Mutational analysis of a minibinder against an SseB protein N-terminal domain-containing protein

The target was an SseB protein N-terminal domain-containing protein.

Target sequence: MNQNKFDMDEKMLSLEQEIKIKEKALKLKEEKKLRKICPMVVFGDTANGEKEIYVAYMSEPSFPQFSKFMAASKKDEVIAMRTLARDCFVDGDKELVDDESLFLFGLMGQLSELITTRQSVLVNL

Starting binder sequence: SENYTAEDALAQADETRAKLASLKEQIDAAEPGGAEWNALRQEYRIVSFFLIFLKKFIKKFFGIDA

Structure prediction before any mutation:
């Protein structure tokens, strides 16, 4: 195996994987009548028998869900983020919210992408 | 009913930044590679992700750059 492959390796979805994920995401969005759905992918360790990918189809946090998260975070940030992830979980591989390792080292770092913000600039006249 | 305000959220962001600073001091004081050092670094990573999330929320719901 070429060693340079590992040094340059950023894992990527195949075209087939991407199409399947997008098709399921659009179906879930329509069925659940969501404004937006966010598919999130974590690559597994296949050498240890894990799946090649884990996919969570996530909804945007509502304000009440965020308020619950804020209250919980004063006690424990991990529990709060994991609870928010469970509250926003629409479908997919539940291991991403239920397995400690897949959550802490996979899904958790992506959770901020559930929050859509807009760029703005102030133009001084 | 209780109202969660932009002021509350901004205060929590400040508290979170103070927690990161405190964790940094504890990491710097701990024996590198030890169990305590590793646990503190994991907590720092977790709190860092929480701060990123909190700042995005504040921007989305209150329109403020925290």
């Amino acid at each position: 195996m070429n060693q340079n492959k590992f040094d340059m390796d950023e894992k990527m979805l195949s075209l087939e994987q991407e199409i399947k994920i997008k098709e399921k995401a659009l179906k879930l969005k329509e069925e659940k009548k969501l404004r937006k759905i966010c598919p999130m992918v974590v690559f597994g360790d296949t050498a240890n028998g894990e799946k090649e990918i884990y996919v969570a189809y996530m909804s945007e946090p509502s304000f009440p869900q965020f308020s619950k998260f804020m209250a919980a975070s004063k006690k424990d940030e991990v529990i709060a983020m994991r609870t928010l992830a469970r509250d926003c979980f629409v479908d997919g591989d539940k291991e991403l919210v239920d397995d400690e390792s897949l959550f802490l080292f996979g899904l958790m770092g992506q959770l901020s992408e559930l929050i859509t913000t807009r760029q703005s600039v102030l133009v001084n006249l | 009913s209780e109202n969660y305000t932009a002021e509350d959220a901004l205060a929590q962001a400040d508290e979170t930044r103070a927690k990161l600073a405190s964790l940094k001091e504890q990491i710097d004081a701990a024996e590198p590679g030890g169990a305590e050092w590793n646990a503190l670094r994991q907590e720092y990573r977790i709190v860092s992700f929480f701060l990123i999330f909190l700042k995005k929320f504040i921007k989305k719901f209150f329109g403020i750059d925290a």

All structures and outcomes described here were predicted computationally, and none was measured in an experiment.

The first mutant, with aspartate in place of binder Arg45 and tryptophan in place of Phe57, was predicted to be damaging relative to the starting baseline. Arg45 had hydrogen-bonded to the backbone of target Leu104 and rested against Phe105, while Phe57 had met target Phe63 and Phe66. The mutant could not be placed reliably on the target, so neither mutation could be singled out.

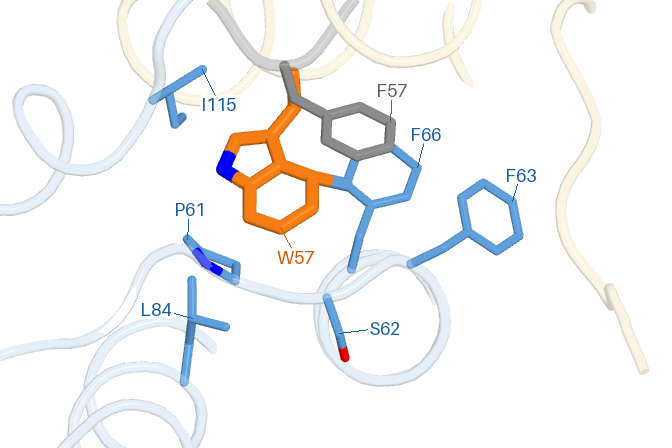
Tryptophan (orange) in place of binder Phe57 (gray), with target residues including Phe63, Phe66 and Ile115 in blue. Here and below, any dashes link polar atoms that lie close in one sampled model; the description keeps to bonds found in a majority of the models.

Asparagine in place of Tyr4, with tyrosine in place of Phe57, was predicted to be tolerated. Loop residue 4 left target Met70 and only grazed Ser67, while Tyr57 kept target Phe66 and exchanged Phe63 for Ile115. With no net gain, the baseline stood.

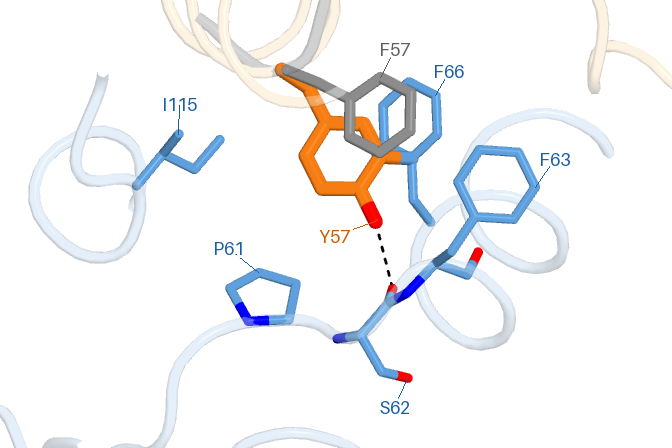
Tyrosine in place of binder Phe57, with target Phe63, Phe66 and Ile115.

Tyrosine in place of Leu54 and valine in place of Lys56 were together predicted to be damaging. Leu54 had touched target Met70, and Lys56 had lain along target Ser112 and Ile115, forming a salt bridge with Glu113. Valine cannot form that bridge, but without a dependable model of the complex the cause remained uncertain.

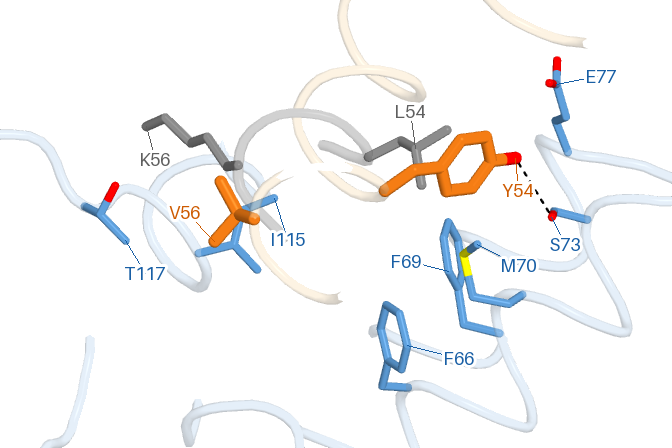
Tyrosine in place of binder Leu54 and valine in place of Lys56, with target Phe66, Met70 and Ile115.

Lysine in place of Gln12, in the first helix, was predicted to be strongly advantageous and gave a new baseline. Both side chains lay against target Met70, but lysine hydrogen-bonded to the backbone of Ser73, where glutamine had bonded to its side chain. Its greater reach may have seated the binder better. Binder Tyr4 gained contact with target Ser67 and a hydrogen bond to the Ala71 backbone, although binder Leu54 lost target Met70 and binder Lys56 lost its salt bridge.

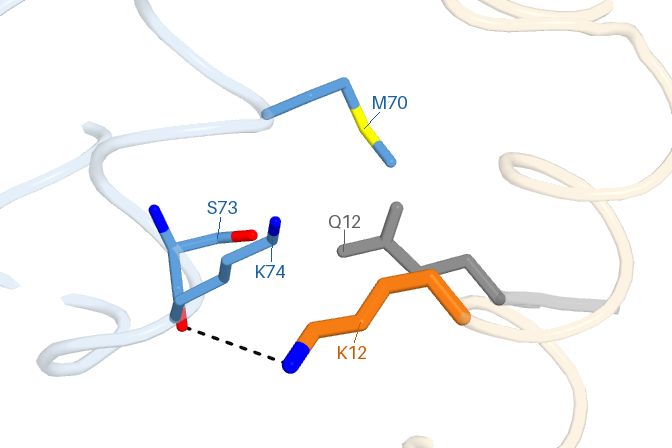
Lysine in place of binder Gln12, with target Met70, Ser73 and Lys74.

Threonine in place of Val47, combined with aspartate in place of Phe57, was predicted to be tolerated but was not retained. Residue 47 drew back from target Glu77. Phe57 had contacted target Pro61, Phe66, Phe69, Leu84 and Ile115, of which aspartate kept only Phe66. New salt bridges, from binder Lys12 to target Glu77 and from binder Lys60 to target Glu60, may have offset the lost hydrophobic packing.

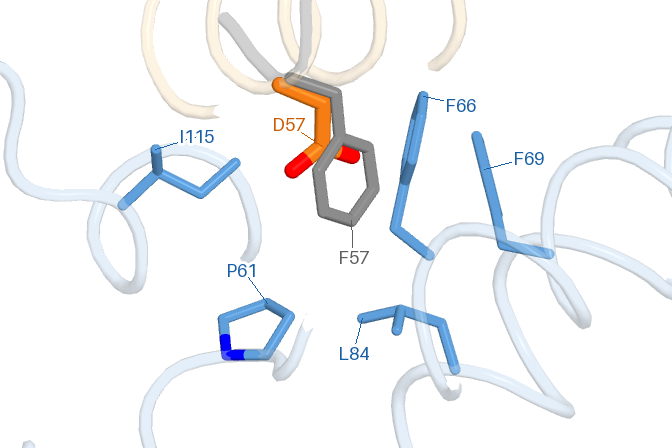
Aspartate in place of binder Phe57, with target Phe66, Phe69, Leu84 and Ile115.

With alanine in place of Lys12 and arginine in place of Lys19, the predicted effect was severely damaging. Arginine preserved the salt bridge to target Glu77, whereas alanine scarcely reached target Met70 and lost the hydrogen bond to Ser73. Shortening residue 12 was therefore the likelier cause.

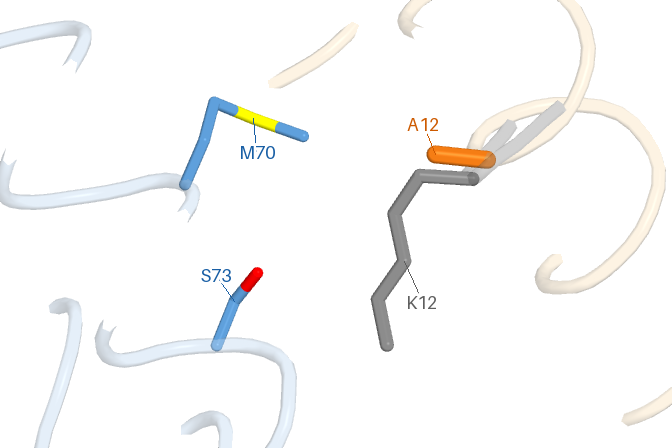
Alanine in place of binder Lys12, with target Met70 and Ser73.

Isoleucine in place of Phe49 and tyrosine in place of Phe61 were predicted to be tolerated, leaving the baseline unchanged. Ile49 kept target Met108 and Gly109 but lost Met81. Tyr61 stayed against target Phe63 and traded Ser62 and Phe66 for a hydrogen bond to the Pro61 backbone. A ring thus appeared dispensable at position 49.

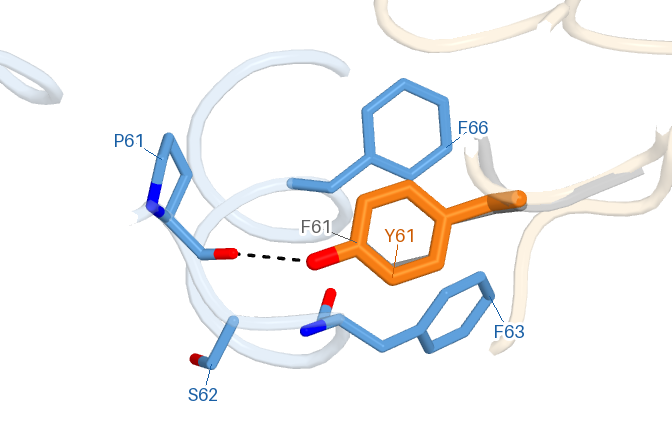
Tyrosine in place of binder Phe61, with target Pro61, Ser62, Phe63 and Phe66.

Leucine in place of Phe50, with tyrosine in place of Phe57, was predicted to be highly damaging. Leucine retained target Glu77 and Met81 but lost Phe69, Ser73 and Ala80, and Tyr57 met only target Phe66 and Met70. Binder Lys12 also left target Met70 and took over the Glu77 salt bridge from binder Lys19. Since Tyr57 had been tolerated in an earlier pairing, the missing ring at position 50 probably mattered more.

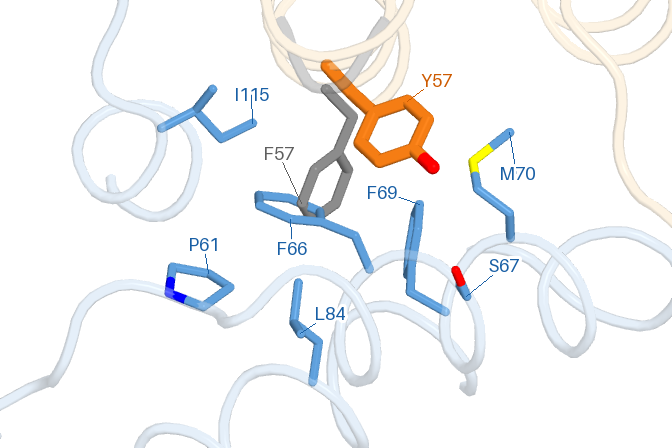
Tyrosine in place of binder Phe57, with target Phe66, Phe69, Met70 and Ile115.

Threonine in place of Phe49 and lysine in place of Ile52, both in the second helix, were predicted to be highly advantageous and were carried forward. Thr49 kept target Met81 and Met108 while losing Gly109, and Lys52 settled against target Ser112, which isoleucine had only brushed. Binder Lys56 regained its salt bridge to target Glu113, and binder Lys60 hydrogen-bonded to the backbone of target Thr116. A long, positive side chain may suit this polar, acidic edge, but neither mutation was examined alone.

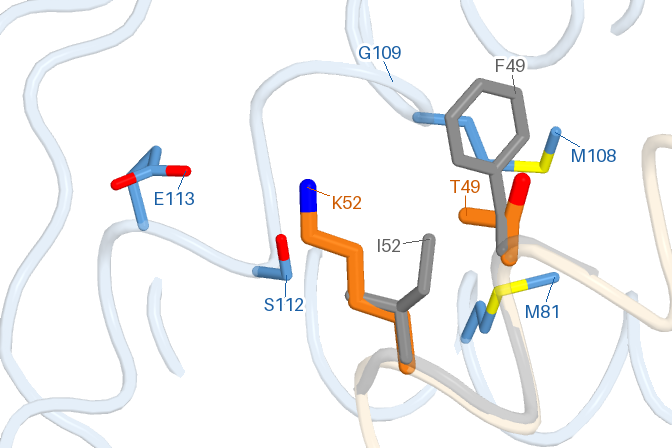
Threonine in place of binder Phe49 and lysine in place of Ile52, with target Met81, Met108, Ser112 and Glu113.

Arginine in place of Lys59 was predicted to be neutral and was not adopted. Both long, basic side chains leaned on target Thr117.

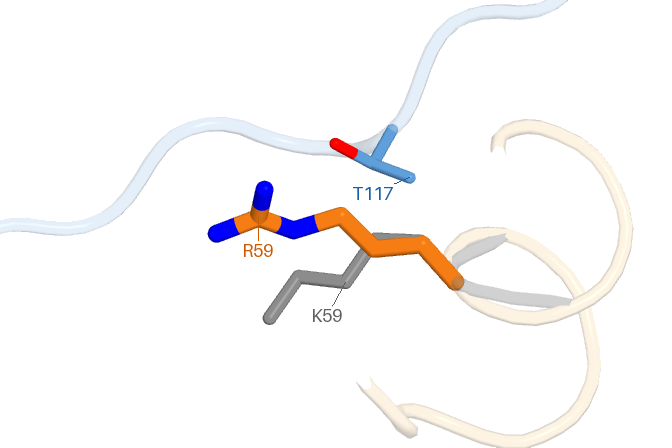
Arginine in place of binder Lys59, with target Thr117.

For glycine in place of Ala9, the prediction was a tolerated change, and the baseline was kept. Alanine had only skimmed target Phe66 and Met70, and glycine still grazed Met70, so the methyl group seemingly contributed little.

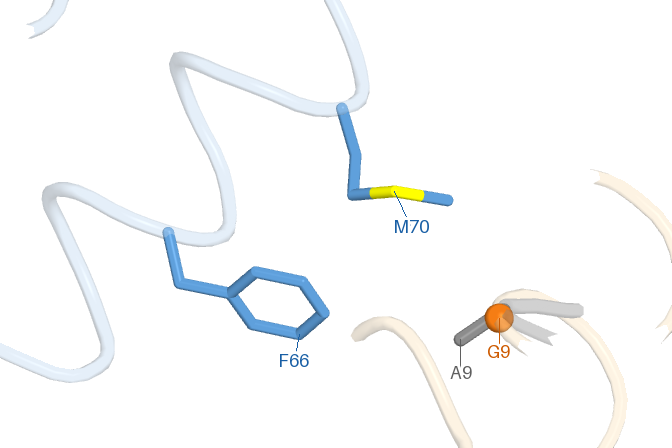
Glycine in place of binder Ala9, with target Phe66 and Met70.

Methionine in place of Lys19, together with alanine in place of Lys52, was predicted to be severely damaging. Uncharged Met19 could not keep the salt bridge to target Glu77, and Ala52 lost target Ser112 without finding another stable partner. Either loss could have contributed.

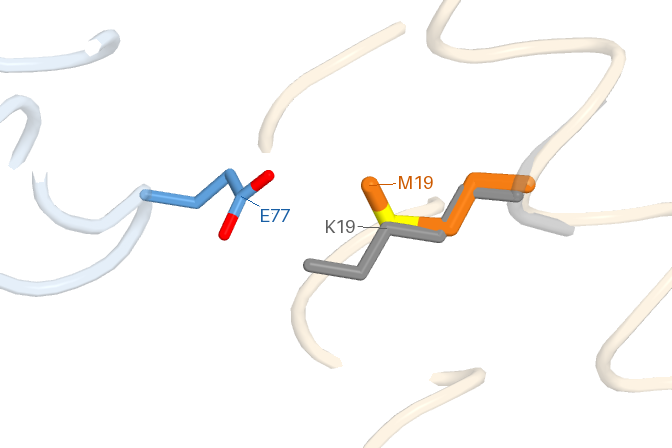
Methionine in place of binder Lys19, with target Glu77.

Isoleucine in place of Lys52 and tyrosine in place of Lys60 made a pair predicted to be damaging. Residue 52 again hardly reached target Ser112. Tyr60 kept target Ile115 but exchanged Thr116 and Thr117 for packing and a hydrogen bond with Gln119. Both mutants that removed Lys52 had thus fared poorly, suggesting a role for it without isolating one.

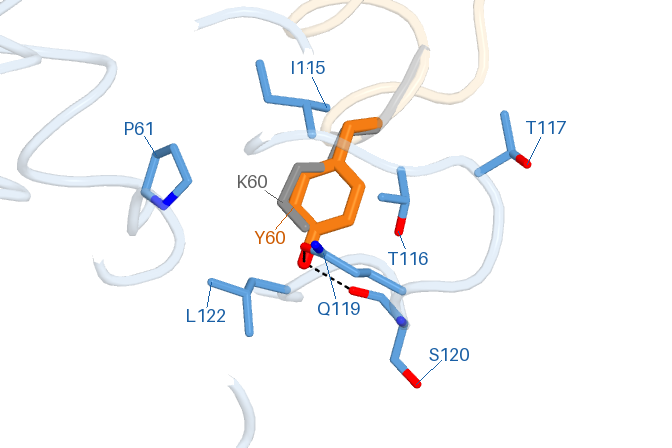
Tyrosine in place of binder Lys60, with target Ile115, Thr116, Thr117 and Gln119.

Arginine in place of Tyr4, with tyrosine in place of Phe50, was predicted to be tolerated and did not displace the baseline. Arg4 gave up the contacts with target Ser67, Met70 and Ala71. Tyr50 preserved all the packing of phenylalanine and added a hydrogen bond to target Ser73, consistent with a preference for an aromatic ring there.

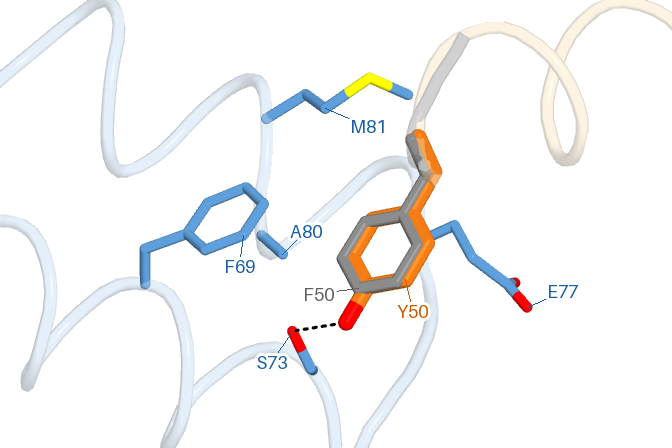
Tyrosine in place of binder Phe50, with target Phe69, Ser73, Glu77 and Met81.

Serine in place of Phe61 was predicted to be strongly damaging. The phenyl ring had covered target Ser62, Phe63 and Phe66, whereas the small, polar serine made no lasting contact. Because tyrosine had been tolerated here, this aromatic target patch appeared to need a large ring against it.

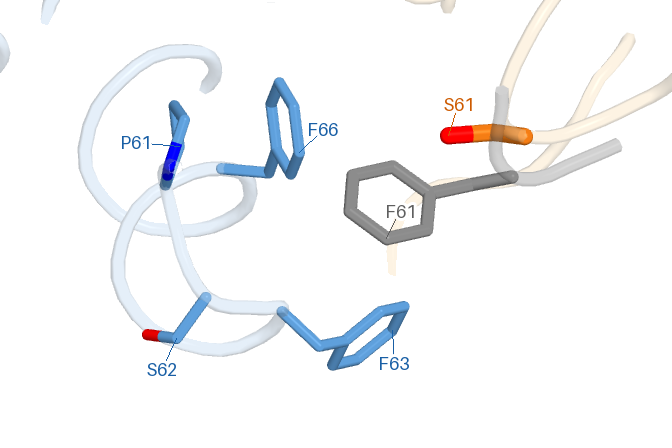
Serine in place of binder Phe61, with target Ser62, Phe63 and Phe66.

Threonine in place of Ala9 and glutamate in place of Lys19 were predicted to be tolerated, and neither was kept. Thr9 packed more fully against target Phe66 and Met70, while Glu19 replaced the salt bridge with a negative charge beside target Glu77. Either the added packing compensated, or the bridge mattered little.

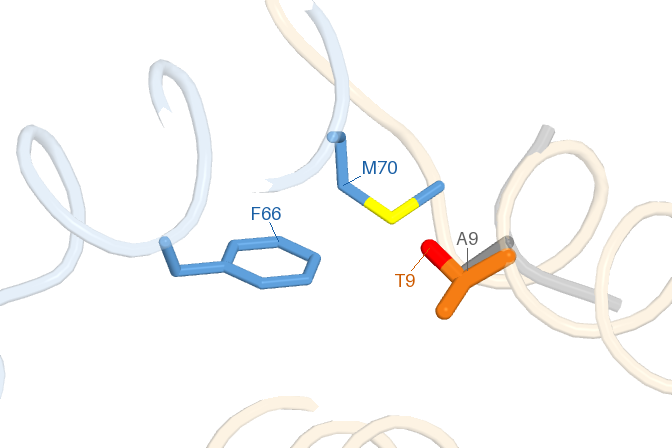
Threonine in place of binder Ala9, with target Phe66 and Met70.

Isoleucine in place of Tyr4, with tyrosine in place of Phe53, was predicted to be advantageous, and both entered the baseline. Ile4 kept target Ser67 and Met70 and exchanged Ala71 for Phe66. Tyr53 remained among target Phe69, Met81, Leu84, Leu111, Ser112 and Ile115 and added a hydrogen bond to the Met108 backbone. That bond plausibly satisfied the hydroxyl in a largely hydrophobic pocket, although the gain could not be assigned to either mutation.

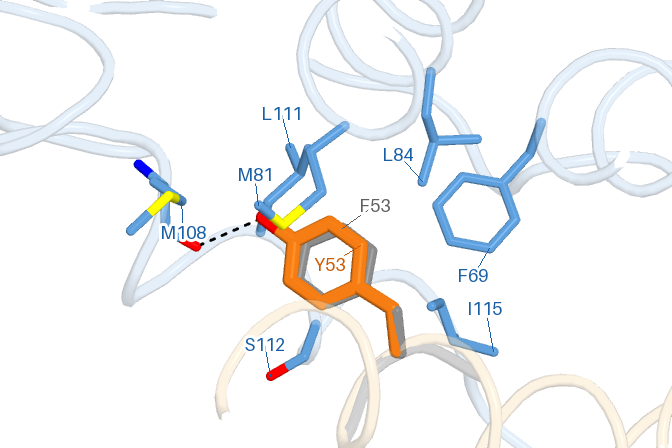
Tyrosine in place of binder Phe53, with target Phe69, Leu84, Met108 and Ile115.

This last mutant was the best design overall and was predicted to be far better than the start. It differed by Ile4, Lys12, Thr49, Lys52 and Tyr53, and its interface was modelled with confidence.

Final binder sequence: SENITAEDALAKADETRAKLASLKEQIDAAEPGGAEWNALRQEYRIVSTFLKYLKKFIKKFFGIDA

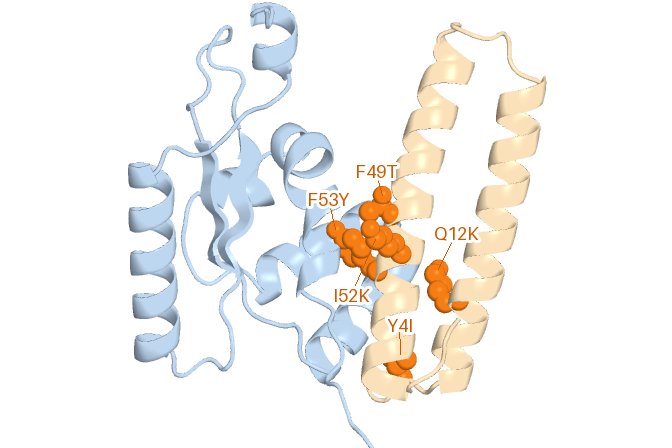
The final complex, with the target in pale blue, the binder in pale orange and side chains that differ from the start as orange spheres.

Overall, the predictions favored aromatic residues along the binder's second helix: phenylalanine or tyrosine at 50 against target Phe69 and Met81, tyrosine at 53 reaching the target Met108 backbone, and a ring at 61 against target Phe63. Around this core they favored lysine at 12 beside target Met70 and, on evidence from paired mutations, isoleucine at 4, threonine at 49, and lysines at 52 and 60 along target Ser112 to Thr117. Binder positions 9 and 59 accepted the changes tried, and 19 and 57 did so in some pairings. The predictions argued most directly against a small polar residue at 61. They also disfavored mutants with alanine at 12, leucine at 50 or loss of the lysine at 52 and, with less structural support, those with aspartate at 45 or with tyrosine at 54 and valine at 56.